# Editing a minibinder against a thiamine pyrophosphate enzyme domain

The target was a thiamine pyrophosphate enzyme N-terminal TPP-binding domain-containing protein from Thermodesulfobacteriota.

Target sequence: MRRDGKGRPLFDEILEVKDFVKLLTEHFDLFTGVPDSMYGAVLPLLSNYIAASRENHAVGIAFGAALAGKKACVLMQNSGLGLCGDALLGLQRLHQTGVVLFVTQRGELEWEEIQHHDWAECTEKVLKAYDIEFFDYNELGAEAVSKAAAKADTGCIAAVLLHRGNINESS

Starting binder: MNKEEIIAVFKKLAKFADTITPEELDDILEGIPAAFNVSMEEIEEILHYLLENGELDDDGRLFIEEVIELIRQR

Predicted complex (target, then binder):
């Protein structure tokens, strides 16, 4: 059984890219983020994706869309949390404006780059410090997404943690 | 039909003008036309209509004028 950097089992069922896109579009109307290799095959299939230059830019875009009544989602890797903390904390003050962050948990596997290893230890701690409730795809599967979307519908920021192996990167 | 929804969004945003930095406002502004599938130029036209016909206090007018200026600088 494959395991993450905390010894938790990786999700055995691999989502094909098209199935992940279907899951995303079932819950969200607008997508943004800094283009990232773990989403490389996903992004071209999202008809409503806005590329941002930095993660804080993406957070602002998502909040604008949420103010307009859309279900907005930011796709990022865990190190992006370090670039958008000020935006997340500041924009949480906007009442009844929730968005969902999809945060890929990079650095869990030994062969990954060293800077990603540091962030693997920090991801959950940072989300907790920002008071962002998160739902781990390895624990909940697709329910992680529906729970995060429901939390965002209450006007909060919520996160889904994705792990290496949850999306078939070769497809 | 989107005009009234767009006006409502900007009136809501104006209530938080003092808590939003100019950089954050510019980023937020990018998401709004995308959400309505309209151009930034269409947003600007609607905001001019809001200035001419809407019920805005002095602070609301200043905020909407700031947004229009940000649009023009793009």
């Amino acid at each position: 059984m494959r395991r993450d950097g905390k010894g938790r089992p990786l999700f055995d069922e691999i989502l094909e890219v098209k199935d992940f896109v279907k899951l995303l579009t079932e819950h969200f109307d607008l997508f943004t983020g800094v283009p990232d290799s773990m989403y490389g095959a996903v992004l071209p299939l999202l008809s409503n994706y806005i590329a941002a230059s930095r993660e804080n830019h993406a957070v602002g875009i998502a909040f604008g869309a949420a103010l307009a009544g859309k279900k907005a989602c930011v796709l990022m890797q865990n190190s992006g949390l370090g670039l958008c903390g000020d935006a997340l904390l500041g924009l949480q003050r906007l009442h009844q404006t929730g968005v969902v962050l999809f945060v890929t948990q990079r650095g869990e596997l030994e062969w990954e780059e060293i800077q990603h290893h540091d962030w693997a230890e920090c991801t959950e701690k940072v989300l907790k410090a920002y008071d962002i409730e998160f739902f781990d795809y390895n624990e909940l599967g697709a329910e992680a997404v529906s729970k995060a979307a429901a939390k965002a519908d209450t006007g909060c920021i919520a996160a889904v943690l994705l792990h290496r192996g949850n999306i078939n990167e070769s497809s | 039909m989107n005009k009234e929804e767009i006006i409502a969004v900007f009136k809501k945003l104006a209530k938080f003008a003092d808590t939003i930095t100019p950089e954050e406002l510019d980023d937020i502004l990018e998401g709004i036309p995308a959400a309505f599938n309209v151009s930034m130029e269409e947003i600007e036209e609607i905001l001019h209509y809001l200035l001419e016909n809407g019920e805005l206090d002095d602070d609301g007018r200043l905020f909407i004028e700031e947004v229009i200026e940000l649009i023009r600088q793009r």

All structures and outcomes here are a model's predictions, plausible but never verified by measurement.

## Round 1: A35→Y

A35, in the binder's second helix, rested against target A65 and K70. The predicted binding call for A35→Y was a large loss, so the starting design remained the template, the running best on which edits were made. Tyrosine met target L30, G64 and A65, but the binder shifted, and its I28 and E30 lost contact with target G60 and I61. The ring was probably too bulky for this spot.

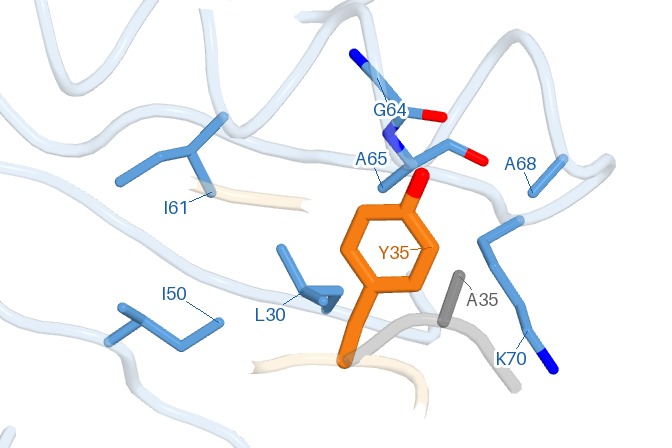
A35→Y near target G64, A65 and K70, with the old side chain gray, the new one orange and target residues blue. Each close-up shows one of several predicted models, with close polar atoms joined by dashes; the discussion ignores those that don't recur across predictions.

## Round 2: F16→I

F16, in the binder's first helix, lay against target L94 and H95. F16→I made predicted binding stronger and entered the template. Isoleucine touched target F63 and H95. Binder T19 traded a backbone hydrogen bond to target R93 for contact with L94 and H95, including a hydrogen bond to the histidine. The smaller hydrophobic side chain may have let this helix settle more snugly.

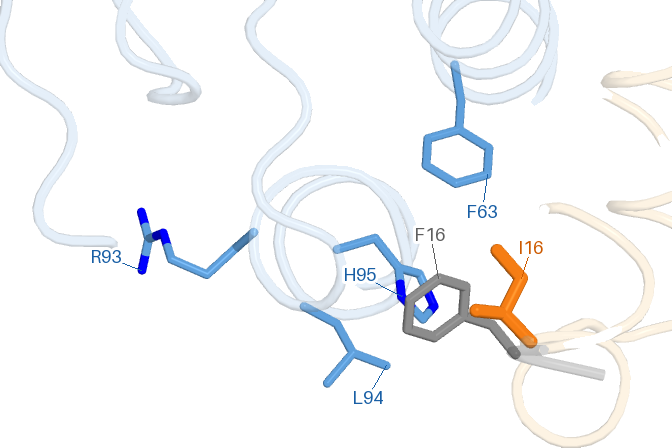
F16→I with target F63, R93, L94 and H95.

## Round 3: I32→T

Binder I32, in the second helix, covered target G64. With I32→T in place, the binder was predicted to fall far short of the template. Threonine formed a hydrogen bond to the backbone of G64, which apparently could not replace hydrophobic cover. Glycine leaves a hollow in a helix surface that a nonpolar partner can fill.

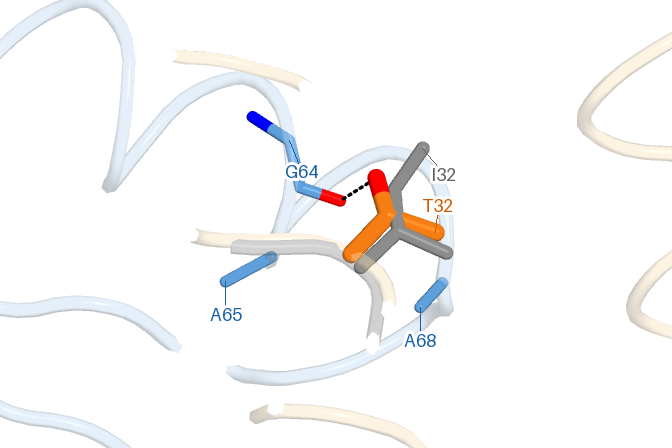
I32→T with target G64, A65 and A68.

## Round 4: F36→D

Further along that helix, binder F36 leaned on target A68. Following F36→D, the modelled complex was much less stable. Aspartate only grazed target K70, and binder T19 lost its hydrogen bond to target H95. Replacing a ring with a short, charged group likely stripped cover from a nonpolar patch.

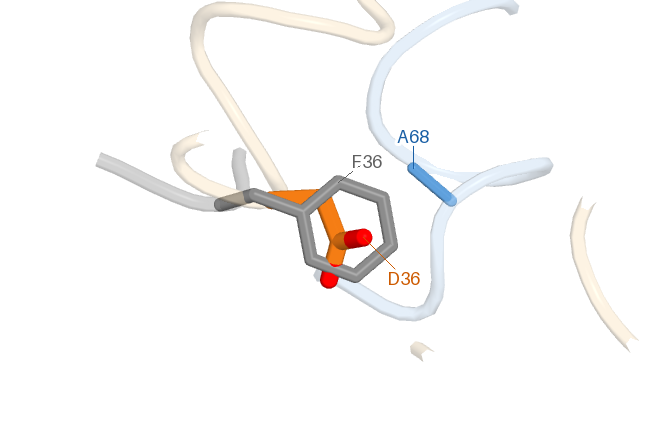
F36→D with target A68.

## Round 5: A34→L

Binder A34, also in the second helix, only brushed target L30, N48 and I50. The A34→L variant showed reduced predicted binding. Leucine made firmer contact with I50, but binder I16 and T19 both lost their hold on target H95. The local gain may have cost a better fit elsewhere.

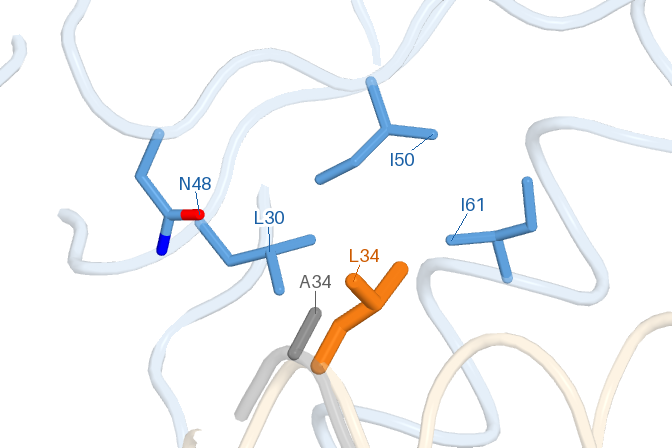
A34→L with target L30, N48, I50 and I61.

## Round 6: D27→E

Binder D27, in the second helix, sat against target H57 and G60 and hydrogen-bonded to the histidine. The computed call for D27→E was a large loss in binding. Glutamate touched both residues but lacked the hydrogen bond, and binder I16 slipped off target F63 and H95. Since the charge was unchanged, the extra length probably misplaced the carboxylate.

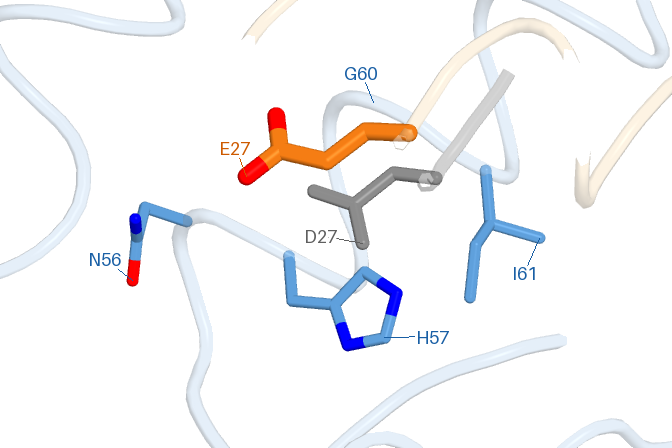
D27→E with target N56, H57, G60 and I61.

## Round 7: A34→M

The template still had A34, in light contact with target L30, N48 and I50. A34→M left predicted binding about the same and was not carried forward. Methionine nestled against all three. Its flexible, unbranched chain may have fitted where leucine's fork was awkward, yet the added contact brought no benefit.

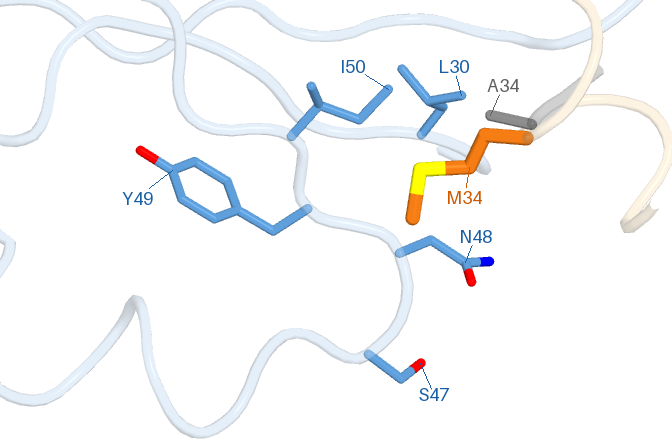
A34→M with target L30, N48 and I50.

## Round 8: K12→W

Binder K12, in the first helix, scarcely reached target L67. With K12→W in place, the binder was expected to underperform the template. Tryptophan did lie against L67, a chemically reasonable pairing, so the contacts did not explain the loss.

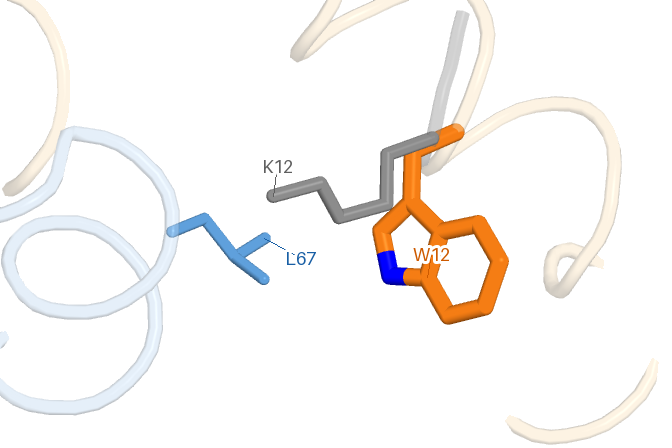
K12→W with target L67.

## Round 9: A35→Q

Binder A35 still sat against target A65 and K70. Following A35→Q, the complex was predicted to be far less stable. Glutamine kept both contacts and added target A68. An aromatic and a polar replacement had now both fared badly, suggesting that this position needed a small side chain.

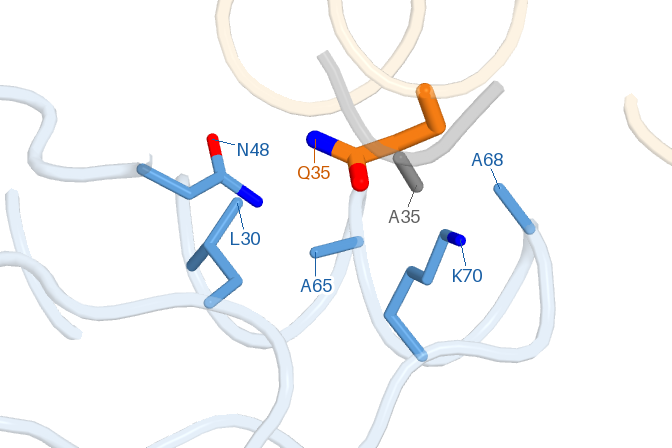
A35→Q with target A65, A68 and K70.

## Round 10: I32→E

Binder I32 remained over target G64. The I32→E variant showed sharply reduced binding in the model. The binder could not be placed reliably, so no new contacts could be read. Burying a charge is costly, and together with threonine this result pointed to a need for nonpolar character.

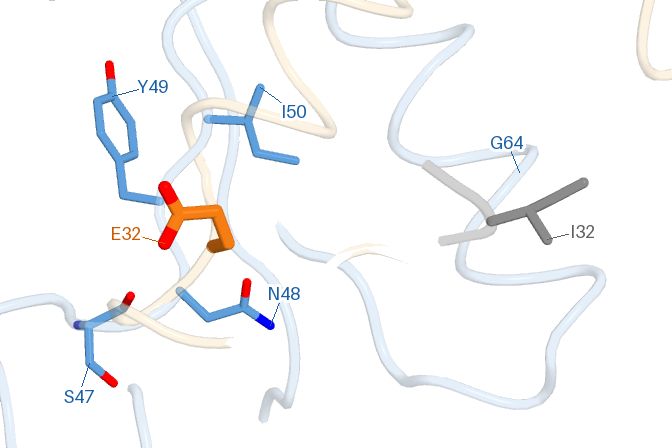
I32→E, with the variant laid onto the earlier design's pose, showing target N48, I50 and G64.

## Round 11: G31→Y

Binder G31, in the second helix, made only faint contact with target L30, I61, G64 and A65. The predicted call for G31→Y was a large loss in binding. Again, no trustworthy arrangement of the complex emerged. Glycine probably allowed the two helices to approach closely, leaving no room for a ring.

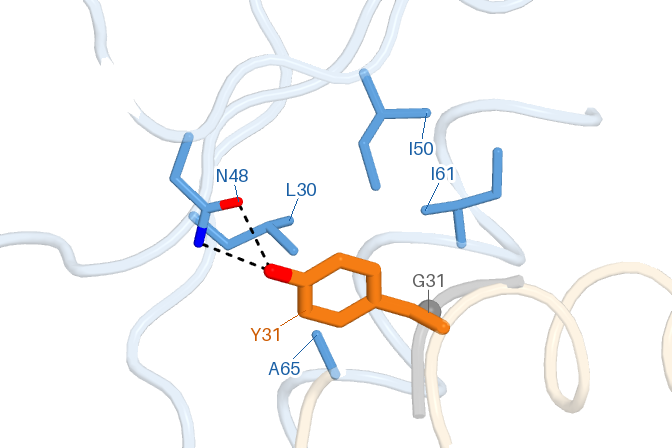
G31→Y with target L30, I61 and A65.

## Round 12: I28→L

Binder I28, in the second helix, pressed against target F63. I28→L made computed binding much weaker. Leucine touched target F63 and G64, but binder I16 lost F63 and H95, and binder T19 lost L94. The two amino acids are isomers, so the position of the branch likely mattered for how the neighboring side chains fitted.

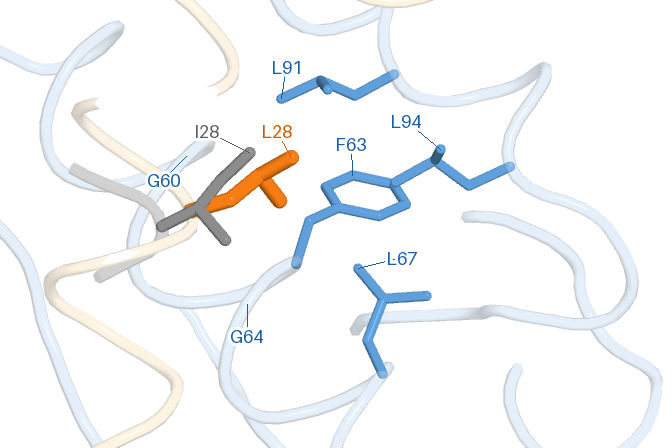
I28→L with target F63, G64, L67 and L94.

## Round 13: P33→S

Binder P33, in the second helix, had no lasting contact with the target. With P33→S in place, the binder was predicted to outperform the template and replaced it. Serine made no lasting contact either, so the explanation may lie within the binder. Proline cannot donate a backbone hydrogen bond, and removing it may have steadied a helix that carried much of the interface.

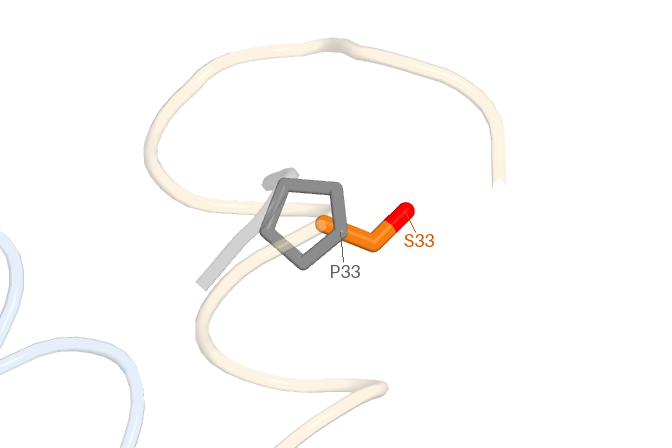
P33→S, with no target residue close enough to be drawn.

## Round 14: D27→G

Binder D27 still touched target H57 and G60, with its hydrogen bond to H57. Following D27→G, the modelled complex was less stable. Binder G27 and I28 formed backbone-to-backbone hydrogen bonds with target I61 and G60, respectively. These may have softened the loss compared with glutamate, but both replacements gave up the bond to H57, suggesting that it mattered.

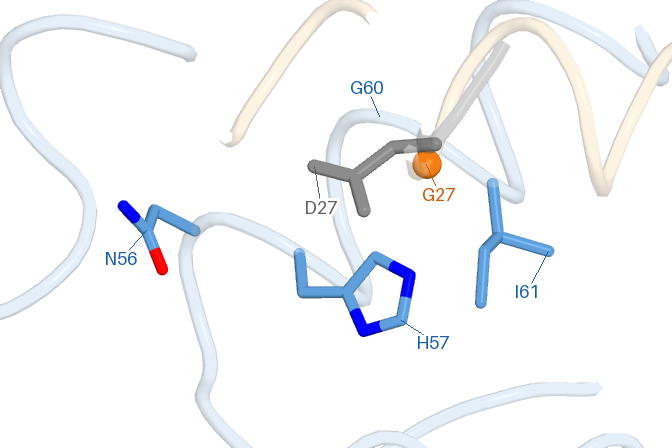
D27→G with target N56, H57, G60 and I61.

## Round 15: E24→P

Binder E24, early in the second helix, touched target L91 and lay near the similarly charged target D86. The E24→P variant showed reduced predicted binding. Proline removed the charge but did not stay in touch with the target, and binder I16 lost target F63. The lost packing, or proline's backbone constraints, perhaps outweighed any relief from repulsion.

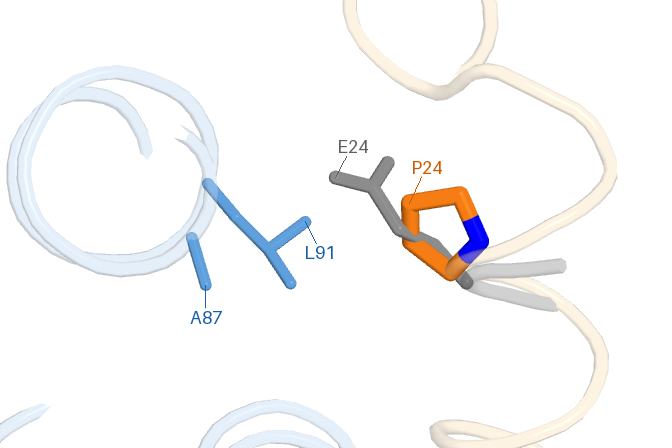
E24→P with target A87 and L91.

## The final design

The best design carried only F16→I and P33→S. It was predicted to bind far better than the start, with a confidently modelled interface.

Final binder: MNKEEIIAVFKKLAKIADTITPEELDDILEGISAAFNVSMEEIEEILHYLLENGELDDDGRLFIEEVIELIRQR

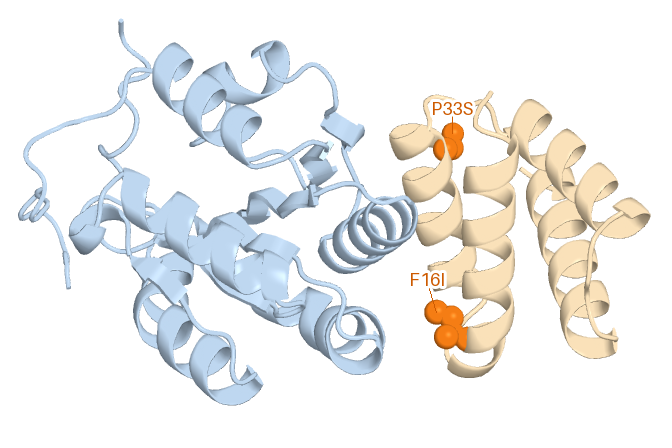
The whole final complex, with the target pale blue, the binder pale orange and side chains that differ from the start as orange spheres.

## What this target wants from a binder

The predictions favored a close, largely nonpolar fit along the target helix running from H57 to A68. On the binder, that meant I28 against target F63 and G64, hydrophobic I32 over G64, and F36 on A68. Positions 31 and 35 did best small, as glycine and alanine, while D27 had the right reach to hydrogen-bond to target H57.

In the binder's first helix, the model preferred isoleucine to phenylalanine at 16, facing target F63 and H95, with T19 hydrogen-bonding to H95. Binder V9 on target L67 and A68, and binder E30 on target I61, also lined the interface, though these two and T19 were never edited. Away from the contacts, serine was favored over proline at binder position 33.

The predictions argued against bulk at binder positions 31 and 35, polar or charged groups at 32, aspartate at 36, proline at 24, and even conservative swaps at 27 and 28. Larger side chains at 12 and 34 added contact without improving predicted binding.